# Editing a nanobody against a DUF1573 protein from Duncaniella

The nanobody covered a patch of strands and adjoining loops on a DUF1573 domain-containing protein from Duncaniella, where hydrophobic side chains lay among charged ones. Every structure and binding outcome described here was computed, and none was measured.

Target sequence, possibly a single domain of the protein: STGLSELASDTLSETLPKVISNTNNIVDVDENIINLEKVQVGSSLHRDVLFSNIGNDTVFINKVVASCNCMELVFMEEYLKPNSDIKAILNYKADTIPESIEGTIHIFYKDFESPSVIQIKGLKIN

Starting nanobody: QVQLVESGGGLVQAGDSLRLACAASGITFSLYAMGWFRQAPGKEREYIARISPAGDFAYYADSVKGRYTISRDNAKNTAYLQMNSLKPEDTANYYCAASDDFSGITSESFYDYWGQGTQVTVSS

Here is the predicted structure of the unmutated complex.
């Protein structure tokens, strides 16, 4: 599946972002990689994440999946109107082990196969 | 069969504190976020607070922020709402609710299970 994206980019026009297929990017995320930098072990933090619907149709959020229960991303509303922004809240709870932070959050939209993917990085410190 | 049962409501004076409890059965409690809503006479039911399934993250409506604290004890399958500095406008029927959805957390339509409610009356 990931190999298809490499070959698809050679055979599919990248100038047509509103064309469906493997480029279902009608929702723009303000940051695709969120670096929490240094996070004290045992602490919690939150960060606002902006989502923008750059398409012509209302987009409904179907499911949000985090790679661990140490983080979550919540939306106050379940939809993004065309040409609008909404704010989600990312929360993270560091355990007591001082090591790197590596995580992902997948946001699935109704009637779209490709999720938005946010990578979470950082370092837990004493 | 899923059941949510609120308790701890009653009549109190303005300025008092009150703690509500919501006992859950018939679900794997730790997989569900828990929320509290309230409905004053003649008004629509409104969002108050929500706590994540593990209990690490809490969210509050602006009208109660700083006065209310949501918590949970997953070993007892129970969620709690601590209400401090109560005002007459807090008078309402209070409902707990459960959801495994992280979108639309302020919308009652995204909560799958609801309790019957417990009345809180705050006299001046």
């Amino acid at each position: 599946s990931t190999g298809l994206s490499e070959l698809a980019s050679d055979t599919l026009s990248e100038t047509l972002p509103k064309v469906i297929s493997n480029t279902n990017n009608i929702v723009d995320v303000d940051e695709n990689i969120i670096n929490l930098e240094k996070v004290q072990v045992g602490s919690s933090l939150h960060r606002d994440v902006l989502f923008s619907n750059i398409g012509n149709d209302t987009v409904f959020i179907n499911k949000v999946v985090a790679s661990c229960n140490c983080m979550e991303l919540v939306f106050m509303e379940e939809y993004l109107k065309p040409n609008s922004d909404i704010k989600a809240i990312l929360n993270y709870k560091a355990d007591t082990i001082p090591e790197s932070i590596e995580g992902t959050i997948h946001i699935f939209y109704k009637d779209f196969e490709s999720p938005s993917v946010i990578q979470i990085k950082g370092l837990k410190i004493n | 069969q899923v059941q949510l049962v609120e308790s701890g409501g009653g009549l109190v004076q303005a300025g008092d504190s009150l703690r509500l409890a919501c006992a859950a059965s018939g679900i794997t409690f730790s997989l569900y976020a828990m929320g509290w809503f309230r409905q004053a006479p003649g008004k629509e039911r409104e969002y108050i607070a929500r706590i994540s399934p593990a209990g690490d993250f809490a969210y509050y409506a602006d009208s109660v922020k700083g006065r209310y604290t949501i918590s949970r004890d997953n070993a007892k399958n129970t969620a709690y709402l601590q209400m401090n500095s109560l005002k007459p406008e807090d008078t309402a029927n209070y409902y707990c609710a459960a959801s495994d959805d992280f979108s639309g957390i302020t919308s009652e339509s995204f909560y799958d299970y609801w309790g019957q409610g417990t009345q809180v009356t705050v006299s001046s």

Numbering is sequential along each chain and follows no antibody scheme. The nanobody's CDR2 loop faced target Glu72 and Asn91 to Lys93, while CDR3 ran along target Val74 to Glu78. Each trial edited the best design so far, called the reference, and was compared with it.

## Trial 1: p.Asp56Leu

In CDR2, p.Asp56Leu was predicted to impair binding. Leucine touched target Lys93, as aspartate had, but could not complement its positive charge, a possible reason for the loss. Contacts also shifted elsewhere, with binder Ser103 replacing Phe102 in backbone bonding to target Phe75. Asp56 stayed.

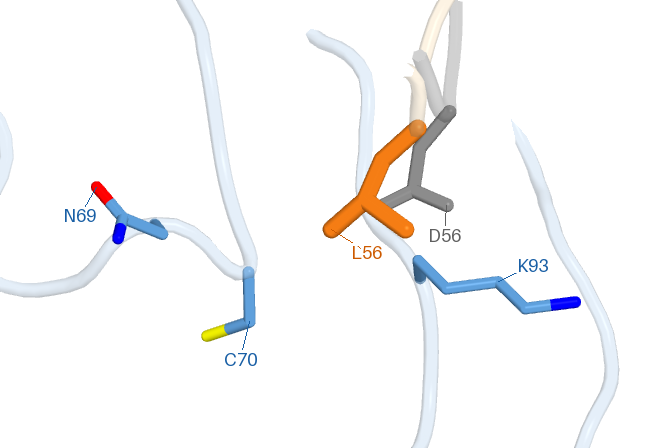
The p.Asp56Leu edit near target Lys93, with the old side chain gray, the new one orange and target residues blue. In every panel, a dashed line is a polar contact in that particular model; only those that persist from model to model count as bonds in the text.

## Trial 2: p.Ser103Asp

Predicted affinity fell steeply with p.Ser103Asp in CDR3. Serine had rested against target Ile61 and Glu78, whereas the variant could not be placed reliably. A carboxylate would plausibly be unwelcome between a hydrophobic residue and another acid. The edit was dropped.

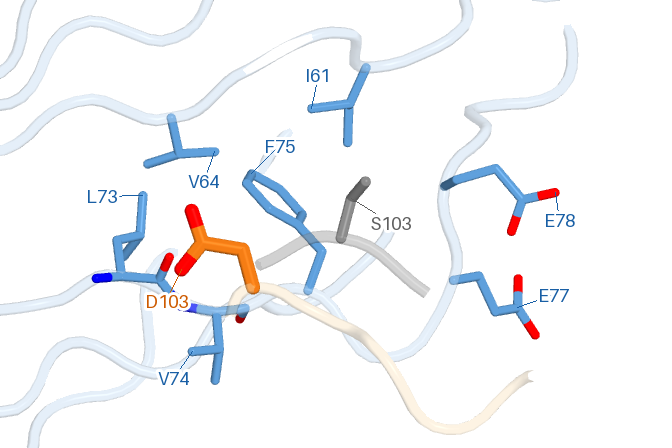
The p.Ser103Asp variant laid onto the earlier pose, near target Ile61 and Glu78.

## Trial 3: p.Phe110Ser

The calculation favored p.Phe110Ser in CDR3. Phenylalanine had leaned on target Glu78; serine made no lasting contact, but binder Ser107 gained a hydrogen bond to that glutamate. Removing the ring may have opened the acid to polar partners. This design became the reference.

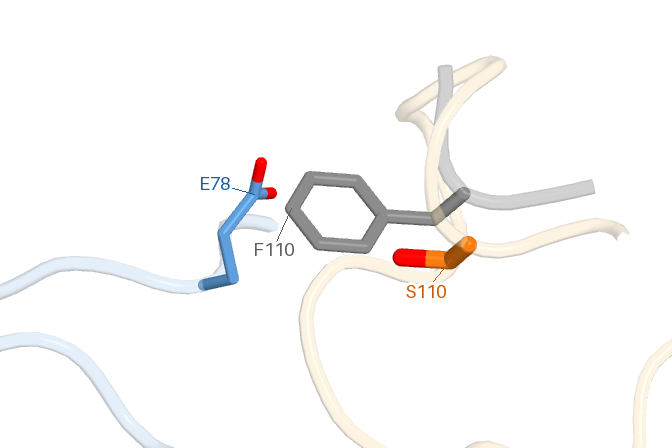
The p.Phe110Ser edit beside target Glu78.

## Trial 4: p.Thr106Asn

The CDR3 edit p.Thr106Asn was predicted to be neutral. Asparagine still touched target Met76 but lost threonine's hydrogen bonds to its backbone. Binder Gly104 gained a backbone bond to Met76, perhaps compensating. The reference was unchanged.

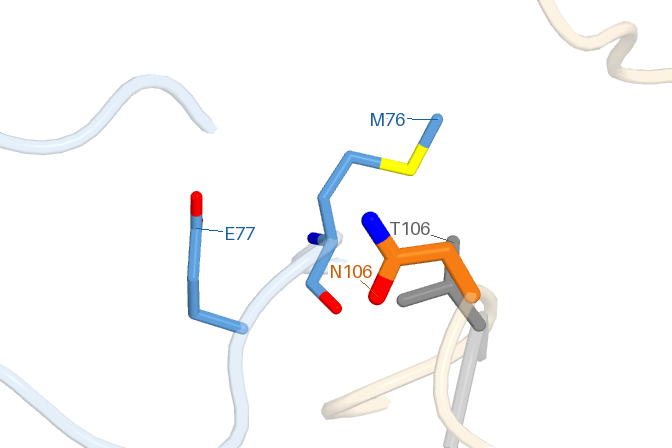
The p.Thr106Asn edit beside target Met76 and Glu77.

## Trial 5: p.Tyr59Ile

In CDR2, p.Tyr59Ile was computed to be unfavorable. Tyrosine had lain against target Val74 and hydrogen-bonded to Glu72 and Asn91. Isoleucine kept Val74 and reached Met76, but had no hydroxyl for those bonds. A new salt bridge from binder Arg50 to target Glu72 apparently fell short of replacing them, and Tyr59 remained.

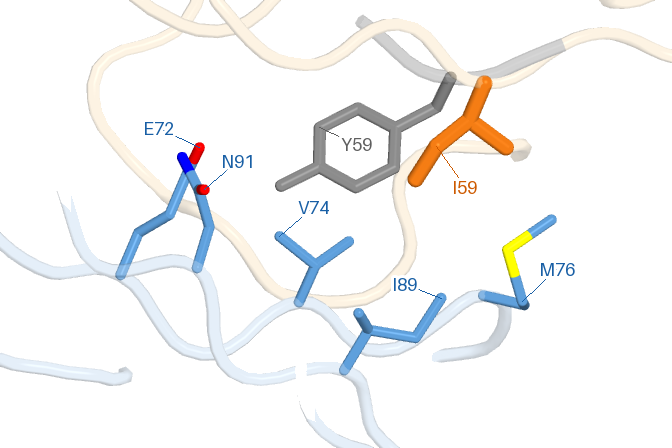
The p.Tyr59Ile edit among target Glu72, Val74, Met76 and Asn91.

## Trial 6: p.Ile105Phe

The CDR3 edit p.Ile105Phe was predicted to be strongly deleterious. Isoleucine had nestled against target Val74 and Met76 while its backbone bonded to Phe75 and Met76. Phenylalanine touched these residues but lost the bonds, and binder Phe102 and Thr106 lost backbone bonds too. The larger ring probably pried the chains apart. Ile105 was kept.

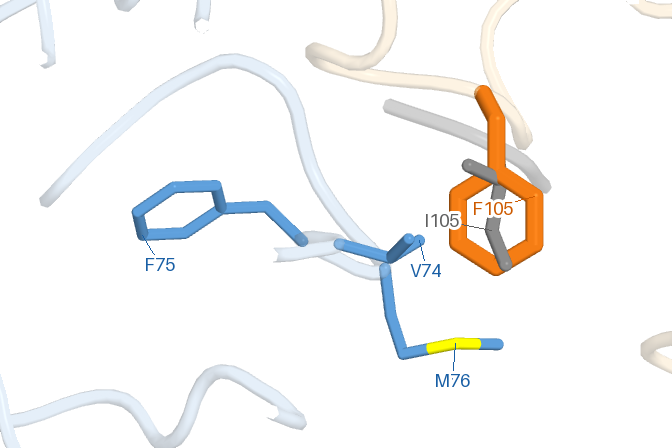
The p.Ile105Phe edit against target Val74, Phe75 and Met76.

## Trial 7: p.Phe57Ile

With p.Phe57Ile in CDR2, predicted affinity dropped sharply. Phenylalanine had spread across target Glu72, Asn91, Tyr92 and Lys93, and no dependable binding mode emerged without it. Isoleucine is also hydrophobic, so the broad, flat shape of the ring seemed to matter. The edit was discarded.

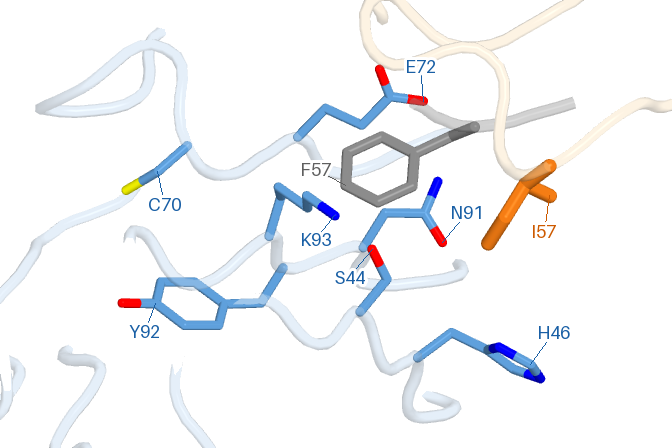
The p.Phe57Ile edit near target Glu72, Asn91, Tyr92 and Lys93.

## Trial 8: p.Phe57Thr + p.Gly104Ile

The pair p.Phe57Thr + p.Gly104Ile was heavily disfavored by the calculation, which left the complex unresolved. Threonine removed the CDR2 ring, while isoleucine added bulk where the CDR3 glycine had backbone-bonded to target Phe75 and Glu77. Either could have been responsible, and neither was retained.

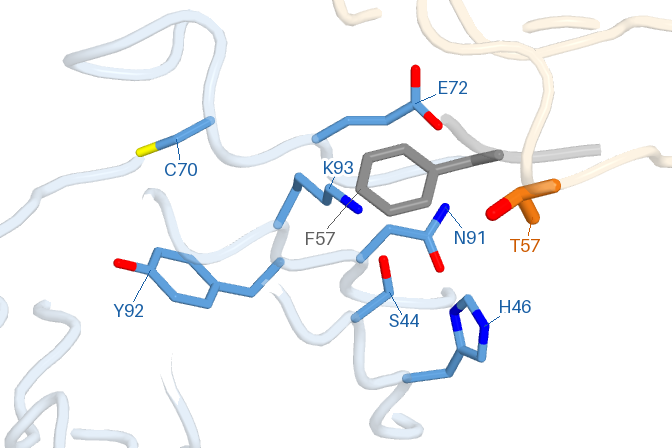
The p.Phe57Thr edit near target Glu72, Asn91, Tyr92 and Lys93.

## Trial 9: p.Ile105Gln

In CDR3, p.Ile105Gln was predicted to impair binding severely. Isoleucine's fit against target Val74 and Met76 gave way to an uncertain placement of the nanobody. A polar amide was probably a poor match for these hydrophobic neighbors. The reference stood.

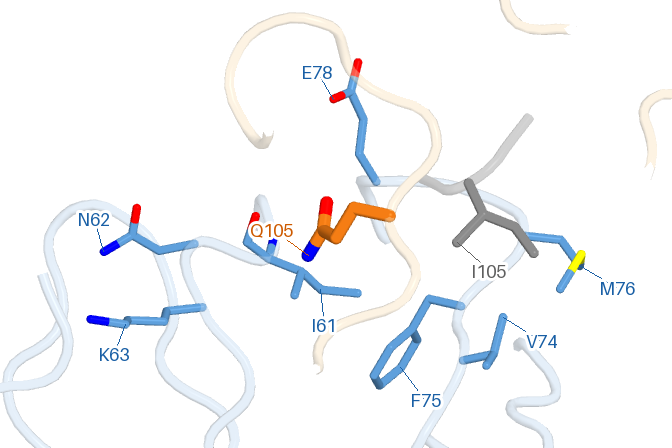
The p.Ile105Gln edit near target Val74, Phe75 and Met76.

## Trial 10: p.Ile105Val

Predicted affinity fell with p.Ile105Val, and the edit was set aside. Valine preserved isoleucine's contacts and backbone bonds, although binder Ser107 lost its hydrogen bond to target Glu78. Being one carbon smaller, valine may have filled the space at target Val74 and Met76 less completely.

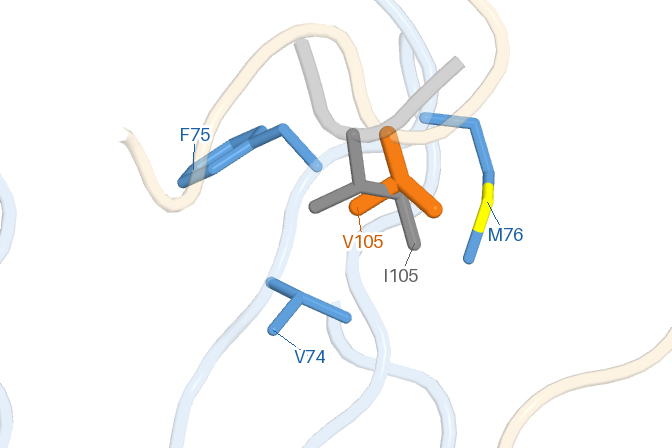
The p.Ile105Val edit against target Val74, Phe75 and Met76.

## Trial 11: p.Thr106Met

Computed binding was essentially unchanged by p.Thr106Met. Methionine kept the contact and backbone pairing with target Met76, giving up only threonine's additional hydrogen bond. Together with the asparagine result, this suggested a tolerant position. The reference kept Thr106.

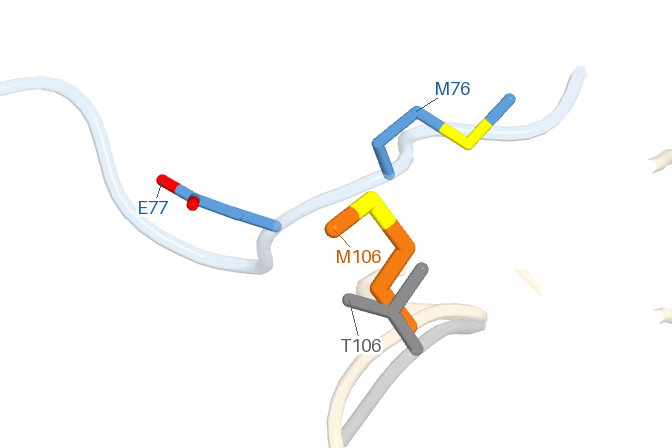
The p.Thr106Met edit beside target Met76 and Glu77.

## Trial 12: p.Phe57Glu

The edit p.Phe57Glu was computed to be highly unfavorable, yielding no trustworthy complex. It removed the ring covering target Glu72 and Asn91 to Lys93. Repulsion from Glu72 may have contributed, but uncharged isoleucine had also fared badly, making the missing ring the simpler explanation. Phe57 stayed.

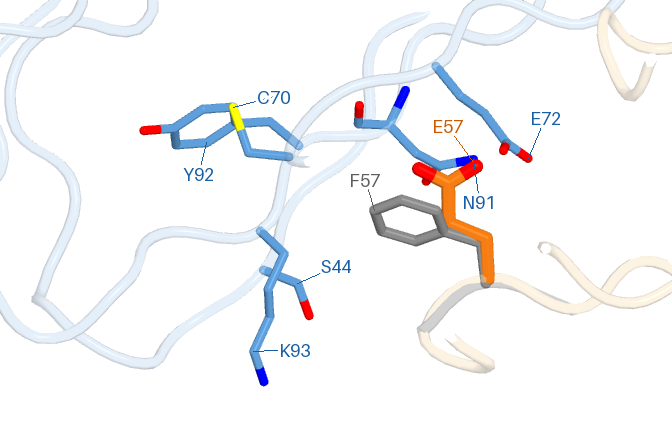
The p.Phe57Glu variant laid onto the earlier pose, near target Glu72, Asn91 and Lys93.

## Trial 13: p.Ser52Pro

A large fall in predicted affinity followed p.Ser52Pro in CDR2. Serine had only grazed target Glu72, yet the variant found no convincing position on the target. Proline restricts the backbone and, next to binder Pro53, may have distorted the loop carrying Phe57. It was not adopted.

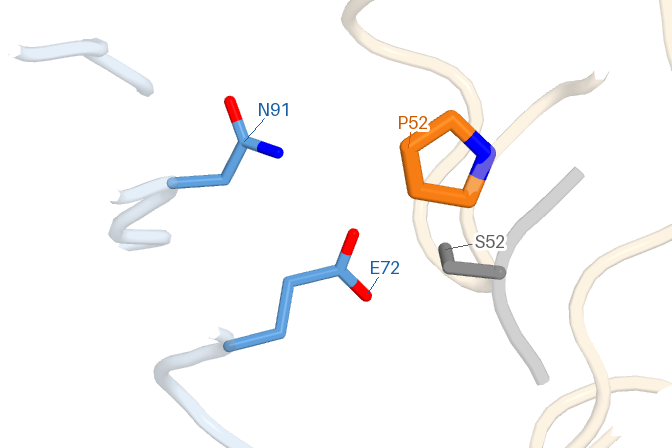
The p.Ser52Pro edit near target Glu72 and Asn91.

## Trial 14: p.Ala54Gly

The CDR2 edit p.Ala54Gly was predicted to be beneficial and entered the reference. Neither residue touched the target consistently, and binder Ser107 lost its bond to target Glu78, so the contacts did not explain the gain. Glycine may have let the loop turn more easily.

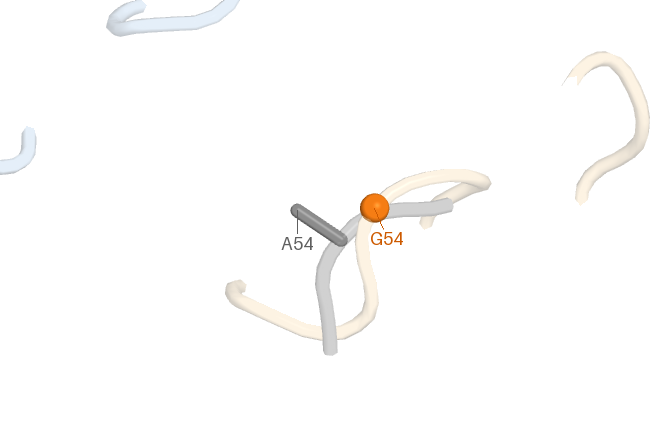
The p.Ala54Gly edit, with no target residue close enough to be drawn.

## Trial 15: p.Phe102Leu

The calculation disfavored p.Phe102Leu in CDR3. Like phenylalanine, leucine met target Val64, Glu72 and Val74 and backbone-bonded to Phe75, though binder Ser103 lost touch with target Glu78. The smaller side chain probably covered the same patch less fully. Phe102 was retained.

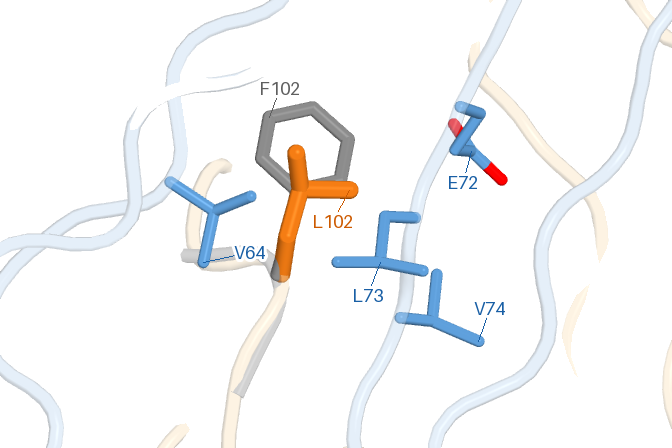
The p.Phe102Leu edit near target Val64, Glu72 and Val74.

## Trial 16: p.Ser107Lys

In CDR3, p.Ser107Lys was predicted to be neutral. Serine had no persistent contact in this reference, and lysine merely brushed target Met76, Glu77 and Glu78, forming no salt bridge. Some contacts faded elsewhere, including binder Ile105's backbone bond to Met76. The reference did not change.

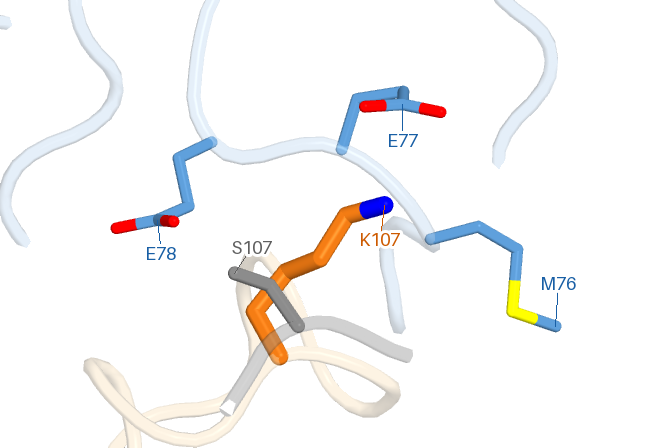
The p.Ser107Lys edit near target Met76, Glu77 and Glu78.

## Trial 17: p.Tyr59Met

The edit p.Tyr59Met was predicted to weaken binding greatly. Like isoleucine, methionine touched target Val74 and Met76 and lost the hydrogen bonds to Glu72 and Asn91, while binder Arg50 bridged to Glu72. Binder Phe102 and Ile105 also lost backbone bonds, perhaps explaining the larger penalty. Tyr59 was kept.

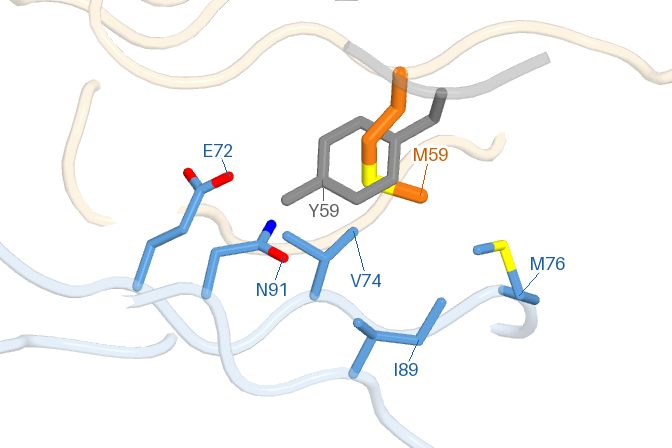
The p.Tyr59Met edit among target Glu72, Val74, Met76 and Asn91.

## Trial 18: p.Thr106Asn + p.Ser107Lys

Predicted affinity rose with p.Thr106Asn + p.Ser107Lys, and both edits were carried forward. Asparagine gave up threonine's hydrogen bonds to the backbone of target Met76, but lysine now bonded to that backbone. Binder Phe57 extended to target Cys70 and Met71, although binder Asp56 lost a salt bridge to Lys93 and Ile105 its backbone bond to Met76. Each edit had been computed as neutral alone, asparagine in an earlier reference, so neither could be credited separately.

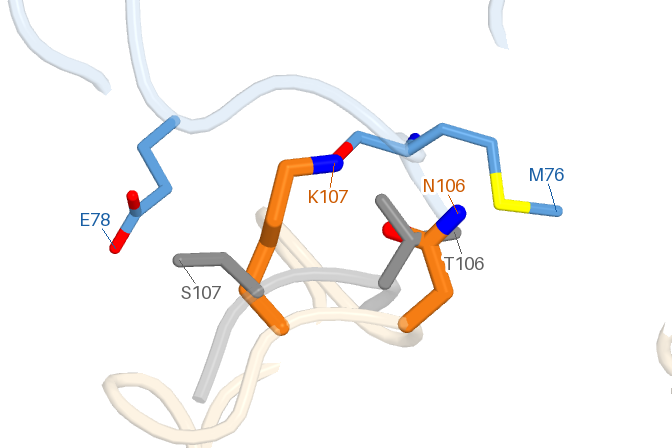
The p.Thr106Asn + p.Ser107Lys edits near target Met76 and Glu78.

## The final design

The best design carried p.Ala54Gly + p.Thr106Asn + p.Ser107Lys + p.Phe110Ser. It was predicted to bind far better than the starting nanobody, with a confidently modelled interface.

Final sequence: QVQLVESGGGLVQAGDSLRLACAASGITFSLYAMGWFRQAPGKEREYIARISPGGDFAYYADSVKGRYTISRDNAKNTAYLQMNSLKPEDTANYYCAASDDFSGINKESSYDYWGQGTQVTVSS

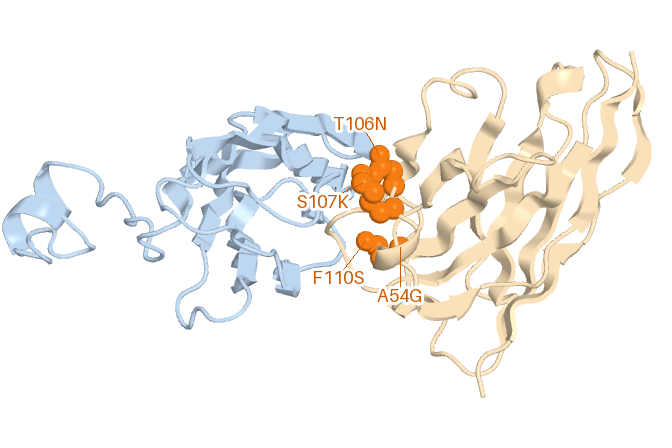
The whole final complex, with the target pale blue, the binder pale orange and side chains that differ from the start as orange spheres.

## What this target wants from a binder

In CDR2, the predictions favored a broad ring, Phe57, over target Glu72 and Asn91 to Lys93. They also favored Tyr59, which combined hydrophobic contact at target Val74 with hydrogen bonds to Glu72 and Asn91. Aspartate was preferred to leucine at binder position 56, facing target Lys93.

In CDR3, they favored backbone pairing with target Phe75 to Glu77, supported by binder Phe102, Gly104 and Ile105, although the glycine was never edited alone. Position 105 was exacting: isoleucine outperformed smaller, larger and polar replacements.

The modelled gains came around this core, from Gly54, a small polar residue at binder position 110, and Asn106 paired with Lys107. The predictions argued against removing the binder's rings at 57, 59 or 102, placing an acid at 103 beside target Glu78, or introducing proline at 52.